Mutations in a minibinder against an archaeal helix-hairpin-helix protein

The binder covers a largely hydrophobic, helical face of a helix-hairpin-helix DNA-binding motif class 1 domain-containing protein from the TACK group of archaea. It has 63 residues, forming two helices joined by a loop. All structures and binding outcomes described here come from computation, and none has been measured.

Target sequence: MSEVKTSLLLYDWINEVPENDIVLRYDVGPGDIYALTQVAEWICHAASEIAKVVGFTAHAQRLSALVPRIKWGAKEELLELLQLEGVGRVRARTLYQRGYKGLKDVAEAKLADLIKLPKIGPRVAQKIIDQAQKLLKQSSGAGGI

Starting binder: HLTPEELREAQERDERTTTGARRLIVSLAFEGSGPDGAAQEEAFFRLVRRVDLERLRREYAAQ

This is the structural model for those sequences.
């Protein structure tokens, strides 16, 4: 039972099931989810390294891609947005659904449009715009051209 | 302080939790792997199950 319960919980987690629903479904606390996802992240990383050693290159790539999904509890398409401080899996999905699919979209967003979104107030909206712009500057190492 | 029985129960619970995580992770990696995939998945699961997380942590820390 606990093996199956753990597998189902993690599957729900990486597929963006809300944390409160996981708490109710599996009779766990938020701390249990955190502890489990940390262990699973470590195991997934170790599995990716084993796959490399035994020559399962395609499987190693799949396992490496799973690591951040386990860390954040999200699908791959949200991982760029999750770089923003104050943006968890819920806010990232909200941003993505409204067309803000990456850092550039957020950096170019109008504050007035972001504050209309669920669970995104003026303070969070301004913070993530500023962070997105900062992160893009940090990645622009092409010497001004 | 845990009694010996409470400690045993906690260890058994941790083992089941770890096994469940390993099973899901391997299953996702092998999803859609074709007719021979089931045998490859089981063989790989046995490798992942043998991972001593404390030993692996020590080896990375020694780097």
């Amino acid at each position: 039972m606990s093996e199956v319960k753990t597998s189902l919980l993690l599957y729900d987690w990486i597929n963006e099931v809300p944390e409160n629903d996981i708490v109710l479904r599996y009779d766990v606390g938020p701390g249990d989810i955190y502890a489990l996802t940390q262990v699973a992240e470590w195991i997934c990383h170790a599995a990716s390294e084993i796959a490399k050693v035994v020559g399962f290159t395609a499987h190693a790539q799949r396992l490496s891609a799973l690591v951040p999904r386990i860390k954040w509890g999200a699908k791959e398409e949200l991982l760029e947005l999750l770089q923003l401080e104050g943006v968890g899996r819920v806010r990232a999905r909200t941003l993505y659904q409204r067309g803000y699919k990456g850092l550039k979209d957020v950096a170019e967003a109008k504050l007035a449009d972001l504050i209309k979104l669920p669970k995104i107030g003026p303070r969070v909206a301004q913070k993530i715009i500023d962070q997105a712009q900062k992160l893009l500057k940090q990645s622009s190492g092409a010497g001004g051209i | 302080h845990l009694t010996p029985e409470e400690l045993r129960e906690a260890q058994e619970r941790d083992e089941r939790t770890t096994t469940g995580a390993r099973r899901l992770i391997v299953s996702l990696a092998f999803e859609g792997s074709g007719p021979d995939g089931a045998a490859q998945e089981e063989a790989f699961f046995r490798l992942v199950r043998r991972v001593d997380l404390e030993r692996l942590r020590r080896e990375y820390a020694a780097q």

Mutations are always in the binder. Each variant is compared with the parent, the best design up to that point.

1. A21V+R22H+I25M alters helix 1, where A21 grazes target T6, L10, A40 and I43, R22 rests on I43, and I25 nestles among A40, I43, C44 and I70. Predicted binding is much weaker, and no reliable complex emerges. Valine or methionine may fit this hydrophobic patch poorly, but the mutations cannot be separated.

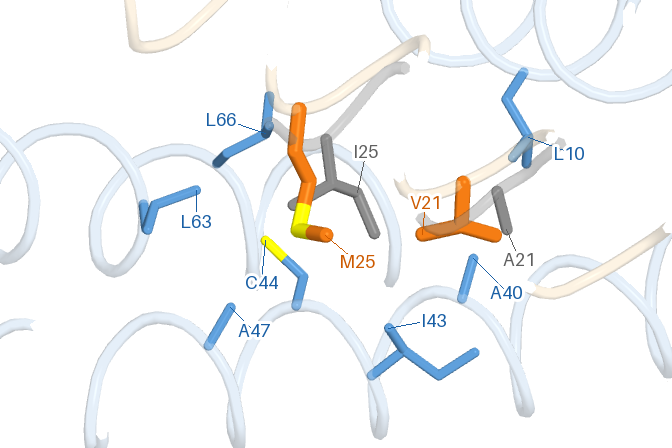
I25M and A21V near target L10, A40, I43 and C44, with old side chains gray, new ones orange and target residues blue. Throughout, dashed lines are the polar contacts of just the one model drawn; the text follows the consensus of the predictions, so the two can differ.

2. T17S+S33E changes T17 in helix 1, which brushes target T6 and L36, and S33 in the loop, which just reaches H59 and R62. The variant scores above the parent and replaces it. S17 stays lightly against T6, while E33 lies against H59, hydrogen-bonds to it and forms a salt bridge with R62. The longer, acidic side chain probably explains the gain, though it is not tested alone.

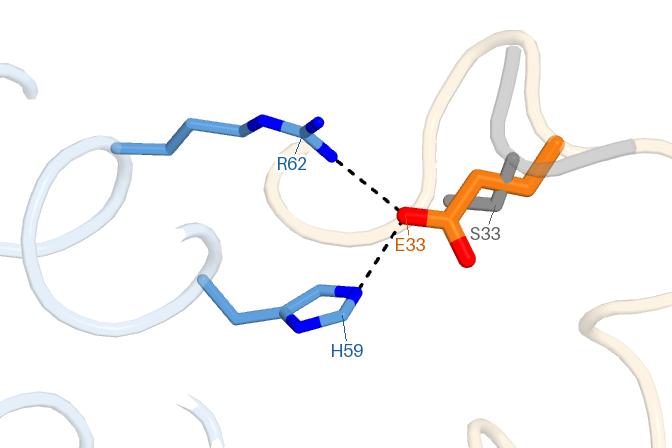
S33E beside target H59 and R62.

3. P35D+D52A+E54S replaces helix 2 residues that have no lasting contact with the target. It falls far behind in the prediction, with no dependable placement. Lost contacts cannot explain this; the binder's own shape or charge may be involved.

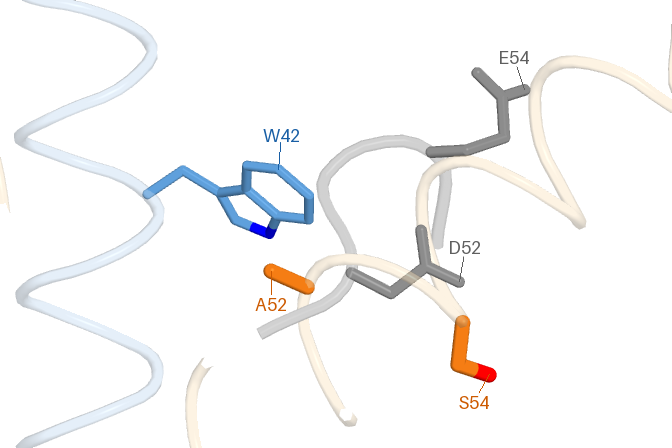
D52A and E54S, shown with target W42.

4. R13E+P35D adds acidic residues to helices 1 and 2, at positions that do not steadily touch the target. Predicted binding is much weaker. E13 hydrogen-bonds to the backbone of target M1, D35 remains free, and binder L28 regains a contact with target Y11. These contacts do not account for the decline.

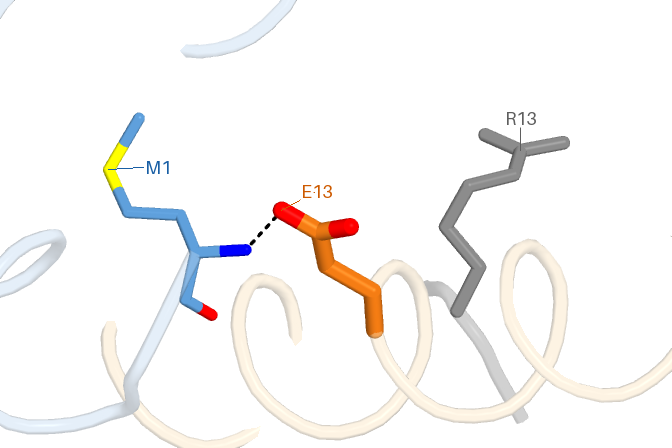
R13E near target M1, with the parent laid onto the variant's pose.

5. R13E+D52A reverses one charge and removes another, again at positions without persistent target contacts. The variant scores far below the parent and cannot be placed with confidence. R13E, P35D and D52A have now fared badly in every pairing, so no single one explains all the results.

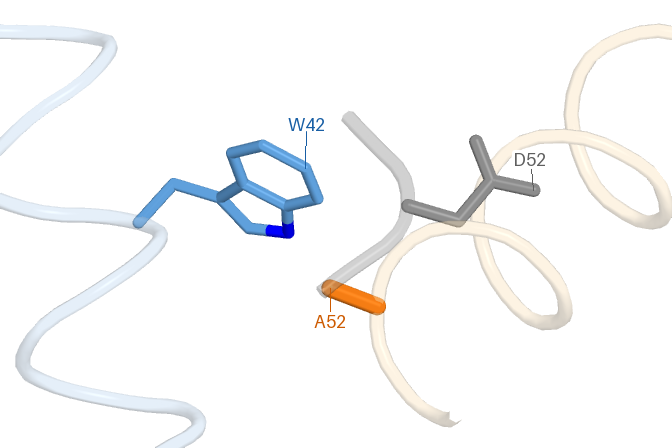
D52A, shown with target W42.

6. G20Y+Y60D replaces G20, whose backbone hydrogen-bonds to target S7, and Y60, which lies clear of the target in this parent. The pair is expected to hurt binding. Y20 leans on target E3 and V4, but the S7 bond disappears, as does the contact of binder T19 with E3; D60 makes no steady contact. Glycine probably allows a close approach that a ring prevents.

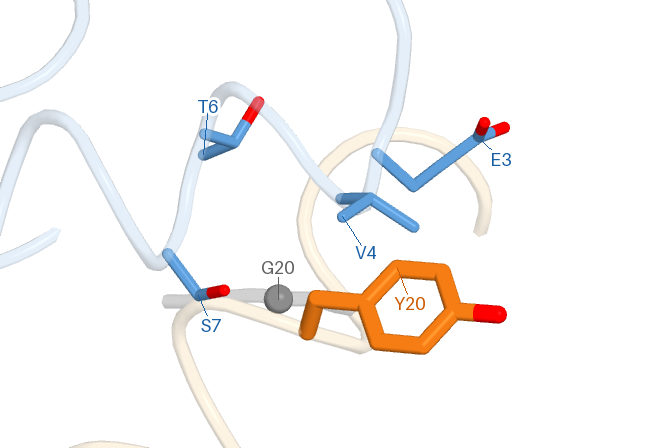
G20Y among target E3, V4, T6 and S7.

7. V51I+L56K changes helix 2 residues that rest on target A46 and W42, respectively. It comes out far behind in the prediction. I51 meets target I50, and K56 loses W42. Helix 1 gains some contacts but gives up the bond from G20 to target S7, and those of R22 with target I43 and I25 with target A40. The binder appears to shift, perhaps because lysine covers tryptophan less well than leucine does.

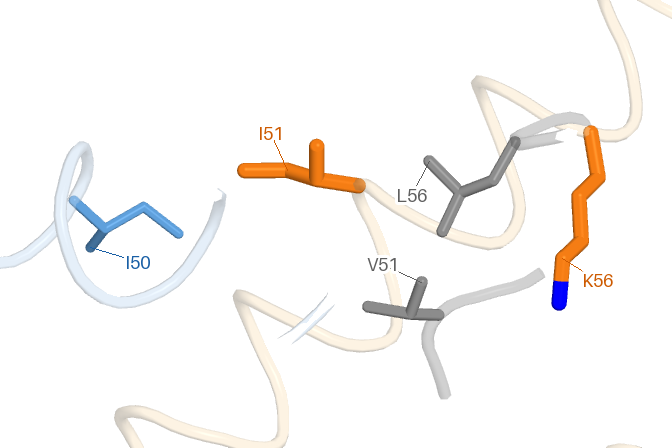
V51I and L56K with target I50, the parent laid onto the variant's pose.

8. F44L+L47M+R57V alters helix 2, where F44 contacts target A47, I50, A51, F56 and L63, L47 touches I50, and R57 has no steady partner. Predicted binding is essentially unchanged, and the parent is retained. L44 keeps target I50, A51 and F56, M47 reaches I50 and V54, and V57 stays free. This patch seems to accept aliphatic side chains, although opposing effects could cancel.

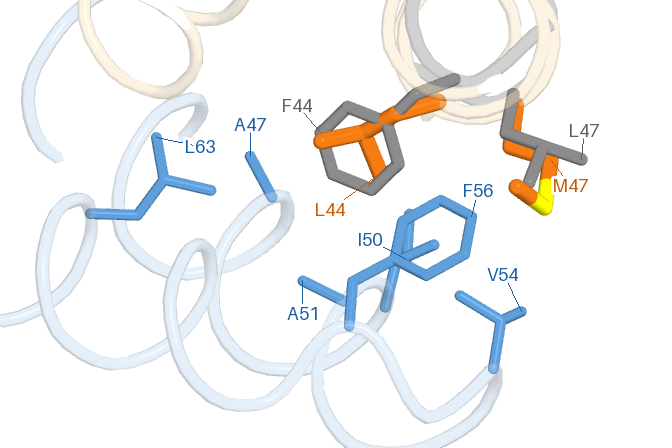
F44L and L47M near target I50, A51, V54 and F56.

9. L24D+F44Y+Y60I replaces L24, which lies against target S7, L10 and Y11, along with F44 in its hydrophobic patch and the unengaged Y60. The variant scores far below the parent, without a credible pose. Burying either a carboxylate or a hydroxyl against nonpolar residues is likely to be costly.

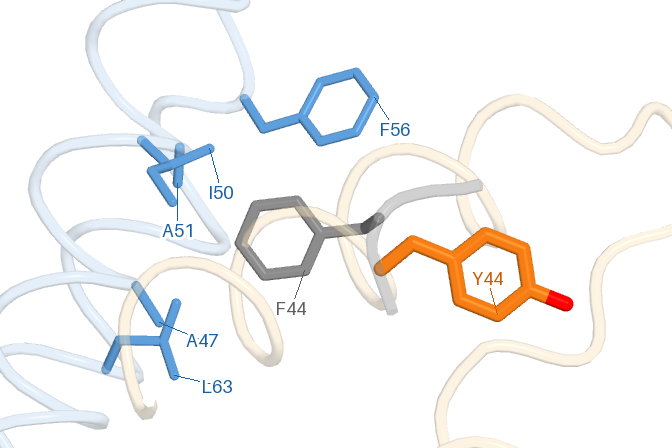
F44Y near target A47, I50, A51, F56 and L63, with the variant laid onto the parent's pose.

10. F30L+R57K changes F30, which sits against target F56 and H59 at the end of helix 1, and the free R57. Predicted binding is much weaker, and the placement is uncertain. Because R57K is conservative, loss of the phenyl ring beside the target's rings is the likelier cause.

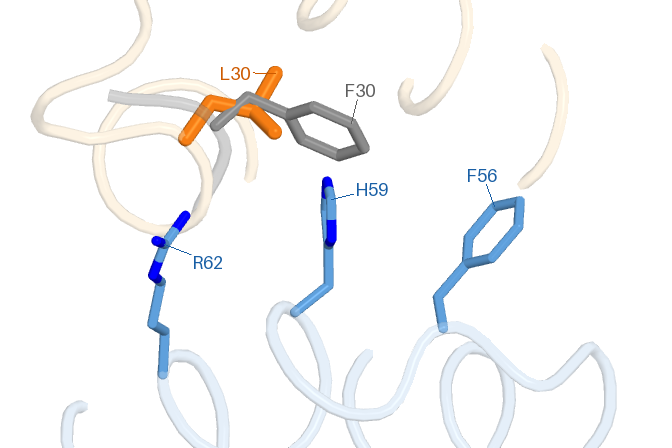
F30L beside target F56, H59 and R62.

11. L24V+F30T puts smaller, β-branched residues where L24 meets target S7, L10 and Y11 and F30 meets F56 and H59. The prediction puts it far behind, with no well-defined complex. Both substitutions shorten the reach and are less favorable in a helix, so either could be responsible.

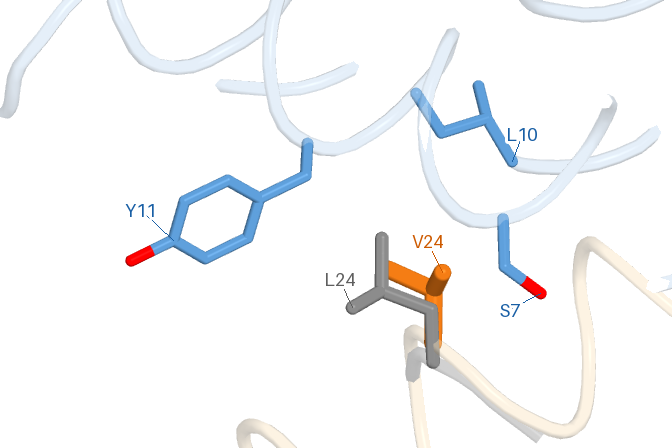
L24V beside target S7, L10 and Y11.

12. F30Y+Q40L alters F30 and the helix 2 residue Q40, both of which touch target F56. It scores far below the parent and yields no trustworthy pose. A ring at position 30 is not enough in this combination: the hydroxyl may not fit, or leucine may be a poor substitute for Q40.

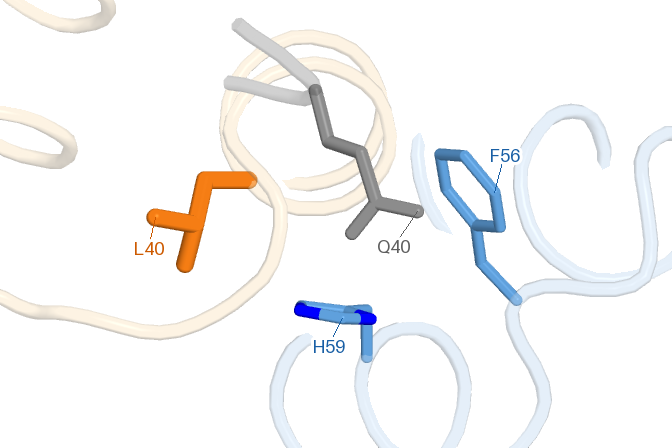
Q40L near target F56 and H59, with the variant laid onto the parent's pose.

13. R16V+V48A replaces R16, which has no stable target contact in this parent, and V48, which rests on target A47. These mutations are expected to hurt greatly, and no confident binding position is found. Alanine may leave a gap, or valine may destabilize helix 1.

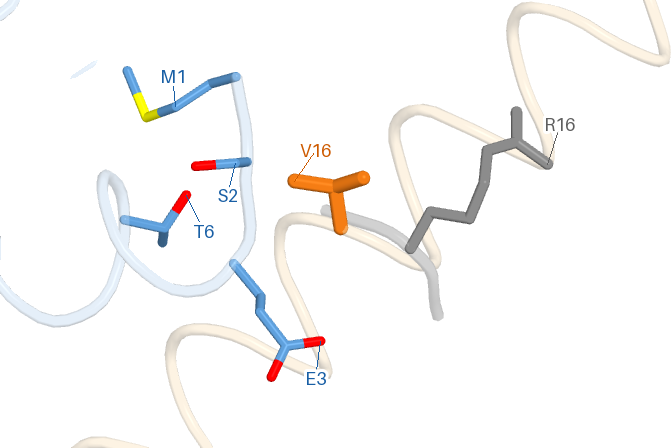
R16V near target M1, S2, E3 and T6.

14. R16Q+V48I revisits the free R16 and the V48 contact with target A47. Predicted binding is weaker. Q16 hydrogen-bonds to target S2 and touches E3, and I48 reaches both A47 and I50, while binder V51 loses target A46. The added contacts do not explain the outcome. Both variants at position 16 remove a positive charge near acidic target E3, which may matter.

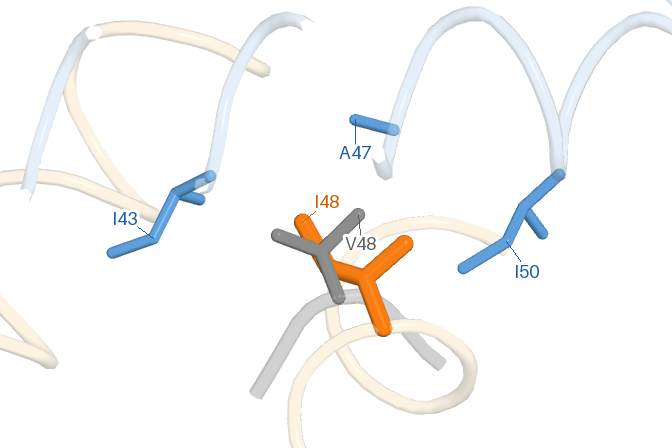
V48I beside target I43, A47 and I50.

15. E12A+R22V+F44L changes E12, which makes no steady target contact, R22, which rests on target I43, and F44 in the patch around target I50. The variant comes out far ahead in the prediction and becomes the parent. A12 stays free, V22 keeps I43, and L44 contacts I50, A51 and F56. Binder S17 now hydrogen-bonds to target T6 and V48 reaches I50, though F30 loses F56. Since F44L also appears in the neutral variant 8, the gain may owe more to compact, nonpolar V22 against I43 or to helix-favoring A12; neither is isolated.

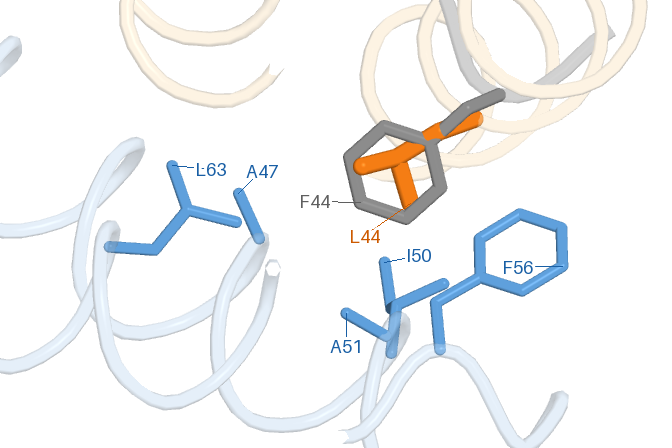
F44L among target A47, I50, A51, F56 and L63.

16. A21W+L24K enlarges A21, which skims target T6, L10, A40 and I43, and adds a charge where L24 meets S7, L10 and Y11. Predicted binding is much weaker. W21 spreads across its old neighbors plus target L36 and V39, but K24 touches only T6 and S7, and binder S17 loses its hydrogen bonds to T6. The bulky ring may wedge helix 1 outward, and lysine probably suits L10 and Y11 poorly.

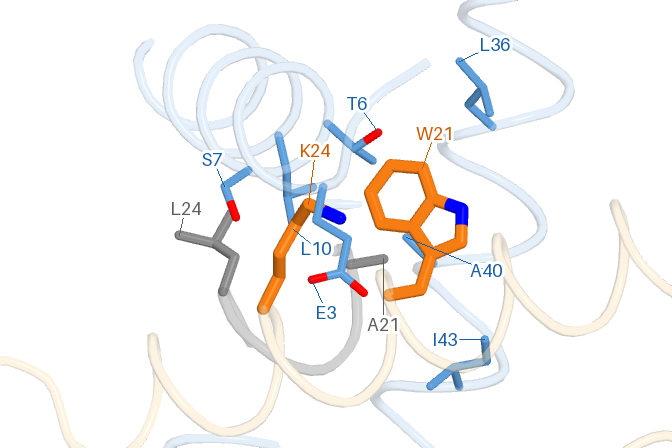
A21W and L24K near target T6, S7, L10, L36, A40 and I43.

The best design is variant 15, which carries E12A+T17S+R22V+S33E+F44L. It scores far above the starting binder, and its interface is predicted with confidence.

Final binder: HLTPEELREAQARDERSTTGAVRLIVSLAFEGEGPDGAAQEEALFRLVRRVDLERLRREYAAQ

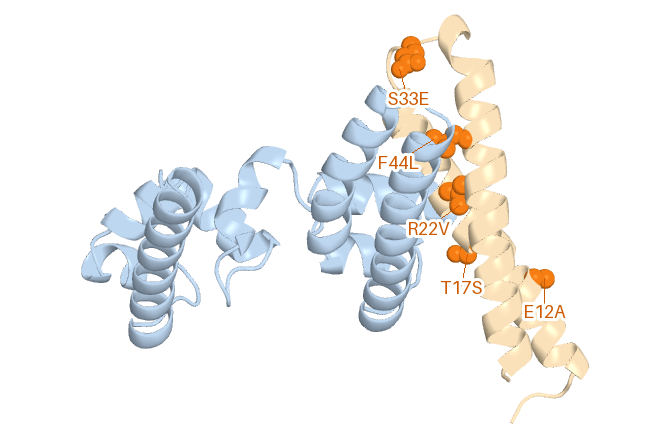
The final complex, with the target pale blue, the binder pale orange and side chains that differ from the start as orange spheres.

For this target, the predictions favor a hydrophobic center with polar contacts at its edges. On helix 1, binder L24 and L28 cover target L10, Y11 and L66, while V22 and I25 cover the patch around I43. Small residues at binder positions 17, 20 and 21 appear to permit hydrogen bonds to target T6 and S7. Phenylalanine at 30 and an acidic residue at 33 suit target H59 and R62. On helix 2, aliphatic residues at 44, 47, 48 and 51 surround target I50.

The predictions disfavor variants with bulk at binder position 20 or 21, a replacement for L24 or F30, or a hydroxyl at 44. They also caution against assuming that R13, R16, P35 or D52 can be changed freely. All these preferences are inferred from combined mutations, and additional contacts alone do not reliably improve predicted binding.